# Antibody Fv design against 4-coumarate--CoA ligase

Target, 4-coumarate--CoA ligase from Mesangiospermae: MGQTKFLHASCMVQVPPAELEHLLQTHPNIIEAAVVPYPNEEAGQVPVAFVVRLLDSTVSESQLMEFVAQQVAPYKRIHHVLFVNSIQKNAAGKILRKDLVRLATLKINSKL

Starting Fv, numbered sequentially along each chain: VH: EVQLVESGGGLVQPGGSLRLSCAASGFTLSDHWMSWVRQAPGKGLEWVSVIDQDGDTNYADSVKGRFTISRHNSKNTLYLQMNSLRAEDTAVYYCARLASKRAVWGQGTTVTVSS VL: DIVMTQSPSFLSASVGDRVTITCRASQGVNSYYFAWYQQKPGKAPKLLIYAASRLQSGVPSRFSGSGSGTEFTLTISSLQPEDFATYYCQQEDYSGRTTFGQGTKLEIK

The predicted pose of the binder on its target:
């Protein structure tokens, strides 16, 4: 009986959001990024980024995904980028990740 | 090095016309929103106009209908055509990329509207 | 258009002072597209703070920004001789329109 090794390359448990957020913020056209887990049938969860970009930037989802993919291991790669006007934070300045996960579900499903 | 250099300023009579130029180097002008900002002697900064990547434009109310922003992509040059000039248009005119952390300003060119 | 009103318009201070400049917008602005500029005579404006609170590269850490909505603040924690200049707040919107405050001239006492 053959054994199948299960690859967890996109599992959010193994990828701290801050690493991908800091990397995205090094991009000259990005002001701020928030990375959240998103459900995926194959991997369980994958990284999804919310990005506030410069007003005049035309940087695309695919360009940012490639920017990240060139600099991280395959399991850290971002599966979607969602452009937003602001990233919600609490009074202490912490990103409201649960709200962003809900927003990601709505935005990604509406494109289907 | 990213740089913006304005030219074409000078002395002009009221009702006259001038065209300002702004040569960009170190980046592609048409990839950005590009703006003109002016400053009258001893006064503050006043935004004048912007052109976006698609060539769509916007103007301050004080210049709308008299000024036209444009660019020539192969020359990497921004222009401001100024018609029906008035004394209150007297200012240093800056070419600028105002996009946040990527902001870039030229040195300015002086326009004087006087009889 | 959004009107940006700075307070004070003129400020006299000594080296080592803590100074605060405020900017009030006539309606709410997106803090990610709010900035502070410094301008010295005969020079183009220089970006100090972007996204309301983020320090531009090469700007000393004695400069800080805060605020959201209609109220924004620039603070210099310990004034240095090179900080005597005019300061402007600025906002951009999605239509490409930009507004500057009237300026705050900071002079040596």
């Amino acid at each position: 009986m053959g054994q199948t090794k299960f690859l967890h390359a996109s599992c959010m448990v193994q990828v701290p959001p801050a690493e991908l957020e800091h990397l995205l913020q090094t991009h000259p056209n990005i002001i701020e990024a928030a990375v959240v887990p998103y459900p995926n049938e194959e991997a369980g969860q994958v990284p999804v980024a919310f990005v506030v970009r410069l007003l005049d930037s035309t940087v695309s989802e695919s360009q940012l995904m490639e920017f990240v993919a060139q600099q991280v291991a395959p399991y850290k790669r971002i599966h979607h980028v969602l452009f937003v006007n602001s990233i919600q934070k609490n009074a202490a300045g912490k990103i409201l990740r649960k709200d962003l996960v809900r927003l990601a579900t709505l935005k990604i499903n509406s494109k289907l | 090095e990213v740089q913006l250099v304005e030219s074409g300023g000078g002395l002009v009579q009221p009702g006259g016309s001038l065209r300002l130029s702004c040569a960009a180097s170190g980046f592609t002008l048409s990839d950005h929103w590009m703006s003109w900002v002016r400053q009258a002697p001893g006064k503050g900064l006043e935004w004048v106009s912007v052109i976006d990547q698609d060539g769509d434009t916007n103007y301050a109310d004080s210049v709308k209908g008299r000024f036209t922003i444009s660019r020539h992509n192969s020359k990497n040059t921004l222009y401001l055509q100024m018609n029906s000039l008035r004394a209150e248009d007297t200012a240093v005119y800056y070419c600028a990329r105002l996009a946040s952390k990527r902001a870039v300003w030229g040195q300015g060119t002086t326009v004087t509207v006087s009889s | 258009d959004i009107v940006m009103t700075q307070s004070p318009s003129f400020l006299s201070a000594s080296v080592g002072d803590r100074v605060t400049i405020t900017c009030r917008a006539s309606q709410g602005v997106n803090s990610y597209y709010f900035a502070w500029y410094q301008q010295k005579p005969g020079k183009a404006p220089k970006l100090l703070i972007y996204a309301a609170s983020r320090l531009q590269s090469g700007v000393p850490s004695r400069f800080s920004g805060s605020g959201s909505g209609t109220e924004f603040t620039l603070t210099i924690s310990s004034l240095q001789p090179e900080d005597f200049a005019t300061y402007y707040c600025q906002q951009e919107d999605y239509s490409g329109r930009t507004t500057f405050g009237q300026g705050t001239k900071l002079e040596i006492k």

All structures and effects on binding described here are computed, and none has been tested by experiment.

Mutant 1. With light-chain Q in place of E in CDR-L3 (E92->Q), predicted affinity increases. Both side chains lie against target L55, and an uncharged amide may be the easier neighbor for a leucine. Elsewhere, light-chain R54 no longer sits near the like charge of target K89. This mutant becomes the parent sequence.

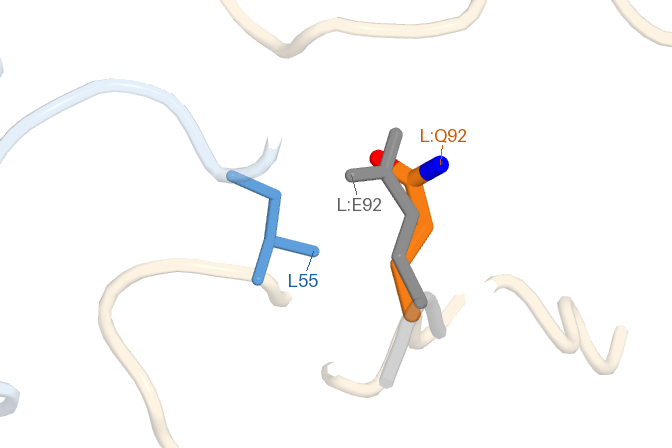
Light-chain E92->Q beside target L55, with the old side chain gray, the new one orange and the target blue. Each close-up shows one of several predicted models, with close polar atoms joined by dashes; some don't hold up in repeat predictions, and the text doesn't count them.

Mutant 2. Heavy-chain R102->M, in CDR-H3, comes out ahead in the prediction and is carried forward. Methionine gives up the hydrogen bond to target N29 but still rests against P28 and L54, nonpolar residues that suit its long, flexible side chain. Heavy-chain R97 also gains a salt bridge to target D56, which may contribute.

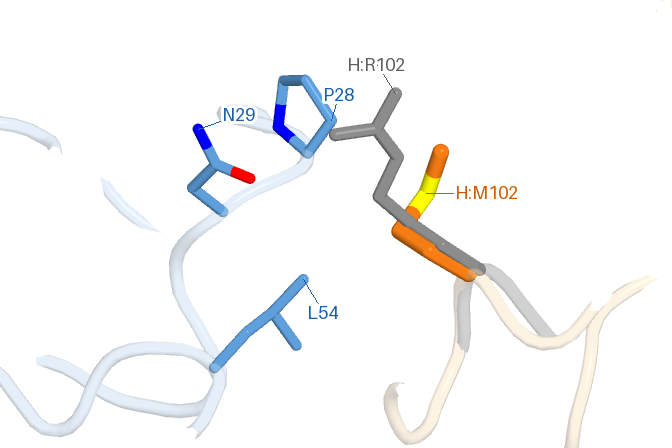
Heavy-chain R102->M with target P28, N29 and L54.

Mutant 3. Heavy-chain M102->T scores below the parent sequence and is dropped. Threonine only grazes target P28 and L54, and the bridge from heavy-chain R97 to target D56 disappears. A short, branched side chain seems to lack the reach needed here.

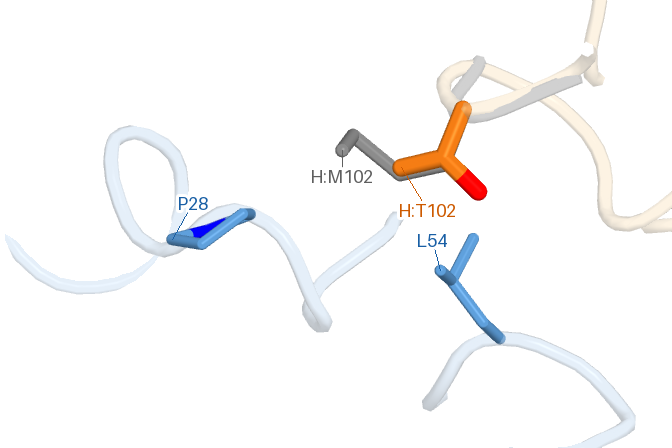
Heavy-chain M102->T with target P28 and L54.

Mutant 4. Heavy-chain A99->S and M102->R are combined with light-chain Y94->S, and predicted affinity increases. In CDR-H3, A99 only brushed target L54 and D56, whereas serine hydrogen-bonds to D56. The restored R102 keeps the contact with target P28 and L54 and regains its bond to N29, while the heavy-chain R97 salt bridge is lost. In CDR-L3, S94 gives up the tyrosine's packing against target L55 and N85 and its bond to N85. The new bond to D56 is a plausible source of the gain, but no replacement can be credited alone. All three enter the parent sequence.

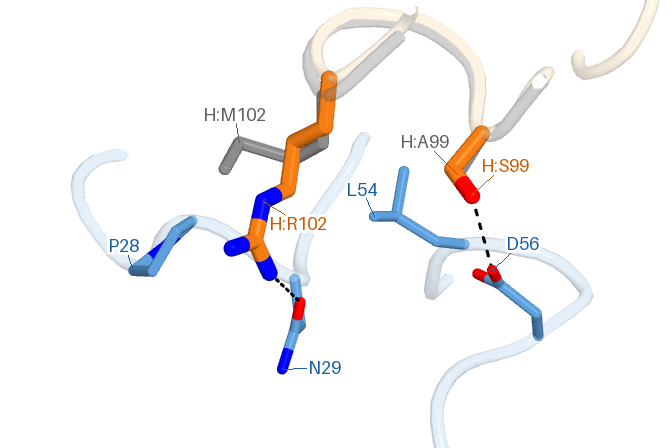
Heavy-chain M102->R and A99->S with target P28, N29, L54 and D56.

Mutant 5. Heavy-chain H32->Y, in CDR-H1, scores level with the parent sequence and is not kept. Either ring makes only glancing contact with target D56, so the position appears to be peripheral.

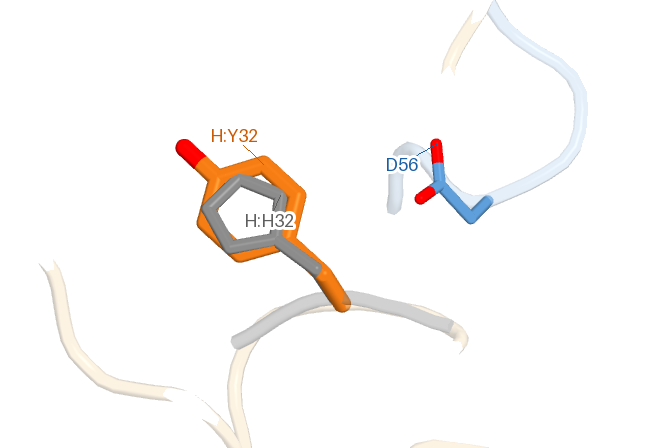
Heavy-chain H32->Y near target D56.

Mutant 6. Heavy-chain S99->Y with light-chain Y32->D and Y33->E comes out far behind in the prediction, and the complex cannot be modeled reliably. In the parent sequence, these two CDR-L1 tyrosines cover a largely hydrophobic surface. Y32 lies against target I31, E32, V52 and S86 and hydrogen-bonds to E32 and the I87 backbone. Y33 lies against target I31, L54 and L55 and bonds to the R53 backbone. Carboxylates are probably poor substitutes here, especially beside target E32, and a tyrosine at heavy-chain 99 may also disrupt the bond to target D56. The mutant is discarded.

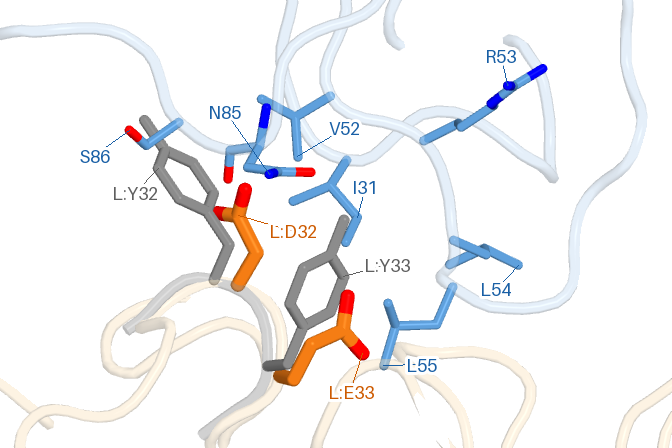
Light-chain Y32->D and Y33->E, laid onto the parent's pose, with target I31, V52, R53, L54, L55, N85 and S86.

Mutant 7. For light-chain Y33->R, R54->G and S94->D together, predicted affinity decreases sharply, and the parent sequence stays. R33 still meets target L55 but loses the tyrosine's contacts with I31, L54 and the R53 backbone. In CDR-L2, glycine forfeits the arginine's salt bridge to target E32 and its bond to the I31 backbone. D94 merely skims target L55 and N85. Removing the ring from the hydrophobic patch is a likely cause, though the effects are not separated.

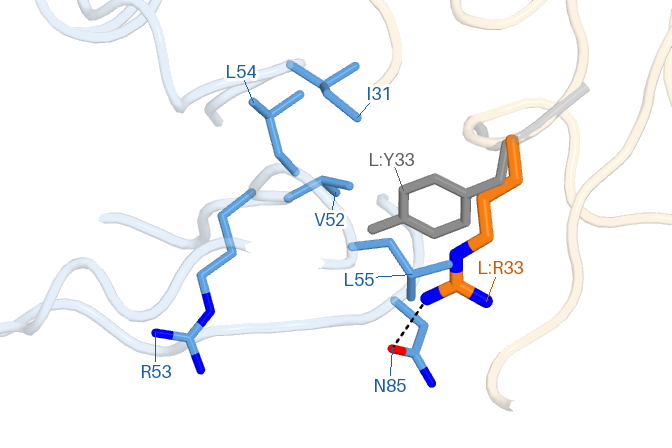
Light-chain Y33->R with target I31, V52, R53, L54, L55 and N85.

Mutant 8. Heavy-chain S99->H comes out behind in the prediction and is set aside. Histidine leans against target D56 without forming the hydrogen bond that serine made. This suggests that a small, well-placed donor serves the aspartate better than added bulk does.

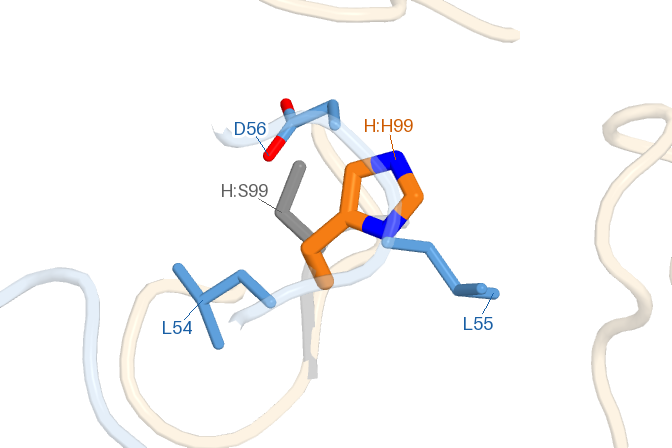
Heavy-chain S99->H with target L54, L55 and D56.

Mutant 9. Heavy-chain H32->N and R102->I, together with light-chain Q92->D, score far below the parent sequence and are not adopted. No dependable structure emerges, so the new contacts are unknown. Isoleucine cannot supply the arginine's bond to target N29 and is branched like the threonine of mutant 3, while D92 returns an acid to the position beside target L55. Either could matter, and N32 cannot be excluded.

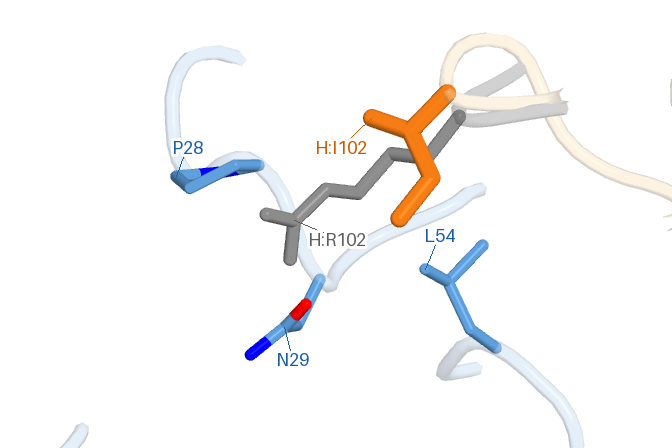
Heavy-chain R102->I, laid onto the parent's pose, with target P28, N29 and L54.

Mutant 10. When heavy-chain S99->A and R102->L accompany light-chain Y33->K, predicted affinity decreases steeply and the placement of the Fv becomes uncertain. The replacements remove the groups that bonded to target D56, N29 and the R53 backbone. Earlier parent sequences tolerated alanine at heavy-chain 99 and a nonpolar methionine at 102, so suspicion falls mainly on exchanging the light-chain ring for a charge. None of the three is kept.

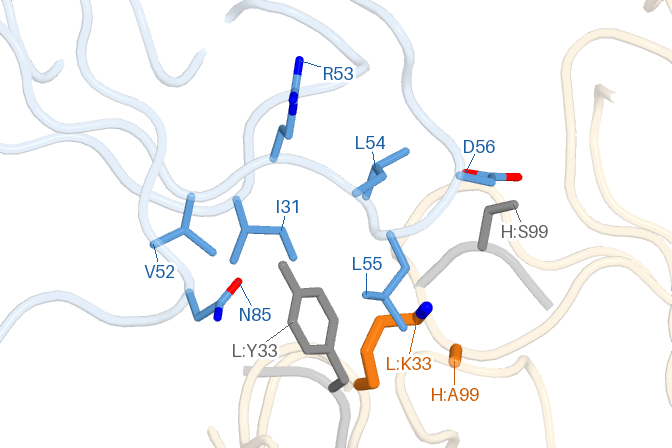
Light-chain Y33->K and heavy-chain S99->A, laid onto the parent's pose, with target I31, V52, R53, L54, L55, D56 and N85.

Mutant 11. Heavy-chain S100->P with light-chain Y32->F and D93->S scores far below the parent sequence, which is retained. F32 covers much the same surface as tyrosine but, lacking the hydroxyl, makes no bonds to target E32 or the I87 backbone. P100 presses against target L54, which serine hardly reached, and S93 stays as marginal to L55 as aspartate was. CDR-H3 contacts also shift: K101 gains a bond to the target Q25 backbone, and R102 leaves P28 and forms a salt bridge to D56. Light-chain Y33 and R54 lose packing against target L54 and E32, respectively. The missing hydroxyl, a loop constrained by proline, or both could be responsible.

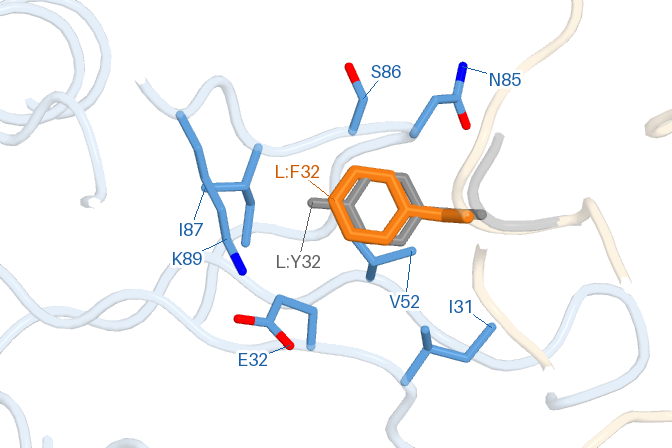
Light-chain Y32->F with target I31, E32, V52, N85, S86, I87 and K89.

Mutant 12. The single replacement heavy-chain K101->L, in CDR-H3, comes out far behind in the prediction and is rejected. Lysine runs alongside target P28 and hydrogen-bonds to the backbone of H27 and I30. Leucine has no side-chain donor and only brushes target L54, and light-chain Y33 loses its own packing against L54. The lysine appears to be an anchor, with the length to place its amino group at backbone carbonyls.

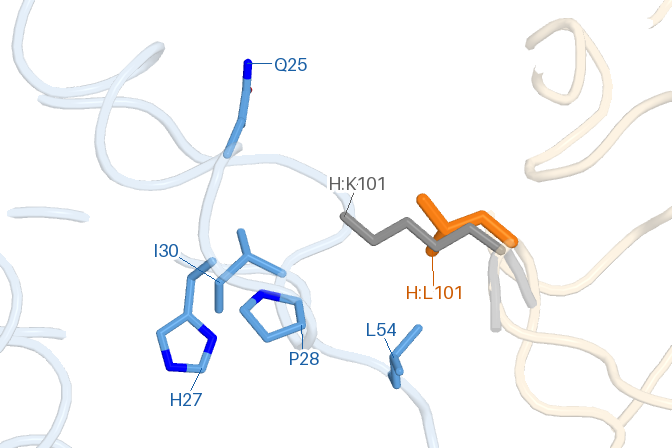
Heavy-chain K101->L with target Q25, H27, P28, I30 and L54.

Mutant 13. Combining heavy-chain S99->T and K101->S with light-chain Y32->N, predicted affinity decreases greatly, so the parent sequence is unchanged. T99 preserves the bond to target D56 and adds some packing, but S101 makes no lasting contact. N32 retains only target V52 from the tyrosine's footprint and bonds to the N85 backbone instead. Heavy-chain R102 also loses target P28 and N29, and light-chain R54 its packing against E32. In light of mutant 12, losing the lysine could explain much of the drop.

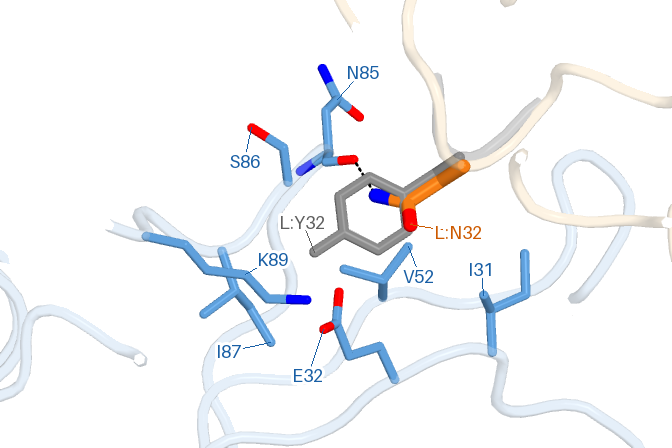
Light-chain Y32->N with target I31, E32, V52, N85, S86, I87 and K89.

Mutant 14. Light-chain D93->I, in CDR-L3, leaves predicted affinity essentially unchanged and is not carried forward. Both residues sit at the fringe of target L55, apparently too far out for the added hydrophobicity to matter.

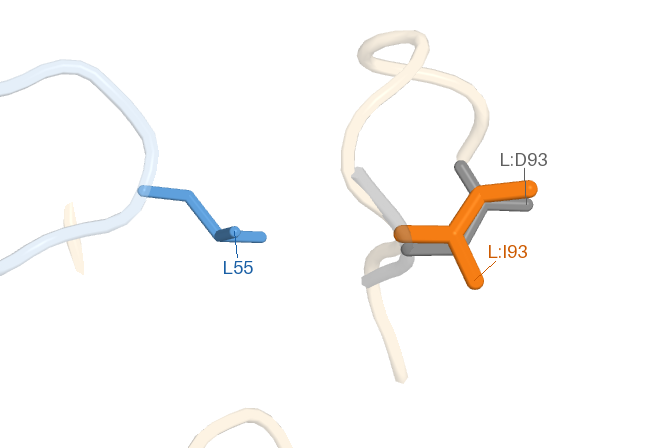
Light-chain D93->I near target L55.

Mutant 15. Heavy-chain H32->Y and R102->D, with light-chain S94->D, come out behind in the prediction and are dropped. Y32 and D94 remain marginal to target D56 and L55, respectively, while D102 loses hold of P28, N29 and L54. Heavy-chain S99 also loses its bond to target D56 and K101 its packing against P28, although light-chain R54 gains packing against I31. Since H32->Y alone was neutral, the short acid at 102 is the likeliest cause, with D94 a possible contributor.

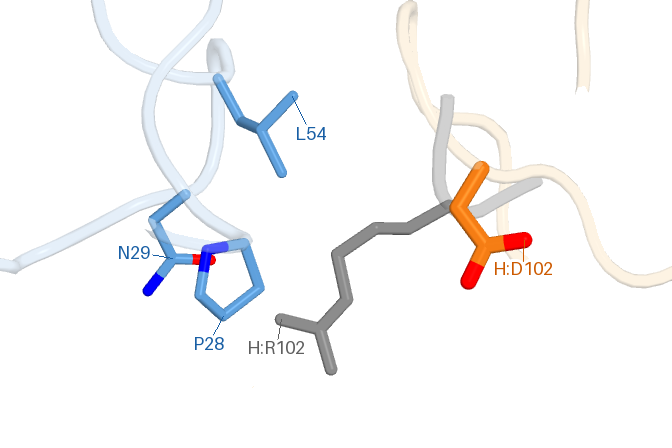
Heavy-chain R102->D with target P28, N29 and L54.

Mutant 16. Light-chain R54->P scores about even with the parent sequence and is not adopted. Proline makes no persistent contact, giving up the packing and salt bridge with target E32 and the bond to the I31 backbone. The arginine also sat near target K89, so relief of that repulsion may offset the loss, but the contacts do not settle this.

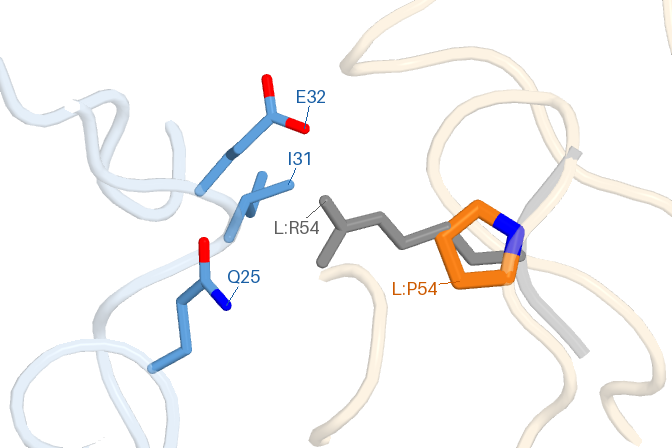
Light-chain R54->P with target Q25, I31 and E32.

The best design overall is mutant 4, which differs from the start by heavy-chain A99->S and light-chain E92->Q and Y94->S. It comes out far ahead of the starting Fv in the prediction, with a confidently modeled interface.

Final sequence: VH: EVQLVESGGGLVQPGGSLRLSCAASGFTLSDHWMSWVRQAPGKGLEWVSVIDQDGDTNYADSVKGRFTISRHNSKNTLYLQMNSLRAEDTAVYYCARLSSKRAVWGQGTTVTVSS VL: DIVMTQSPSFLSASVGDRVTITCRASQGVNSYYFAWYQQKPGKAPKLLIYAASRLQSGVPSRFSGSGSGTEFTLTISSLQPEDFATYYCQQQDSSGRTTFGQGTKLEIK

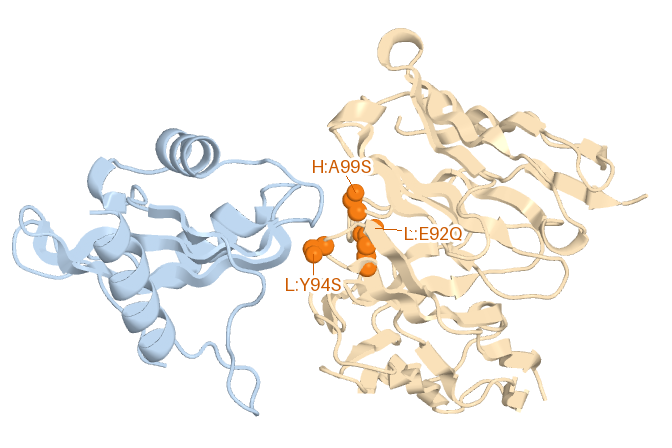
The whole final complex, with the target pale blue, the binder pale orange and the side chains that differ from the start shown as orange spheres.

On the heavy chain, the predictions favor lysine at 101, reaching the backbone of target H27 and I30; this is the requirement best supported by a single replacement. Position 102 suits a long side chain, arginine or methionine, across target P28 and L54. At 99, a small hydroxyl is favored for target D56, whose other partners, heavy-chain W33 and Q53, were never varied.

On the light chain, the predictions favor tyrosines at 32 and 33, whose rings cover target I31, V52, L54 and L55 while hydrogen-bonding at the edges of that patch, although both were only changed in combinations. Neutral glutamine is preferred to glutamate at 92, beside target L55. Heavy-chain 32 and light-chain 54 and 93 each tolerate the one replacement tried alone, despite the salt bridge at 54. The changes to avoid, on these predictions, are removing the heavy-chain lysine, placing a short or acidic residue at heavy-chain 102 or a bulky one at 99, and exchanging the light-chain tyrosines for charged or small side chains.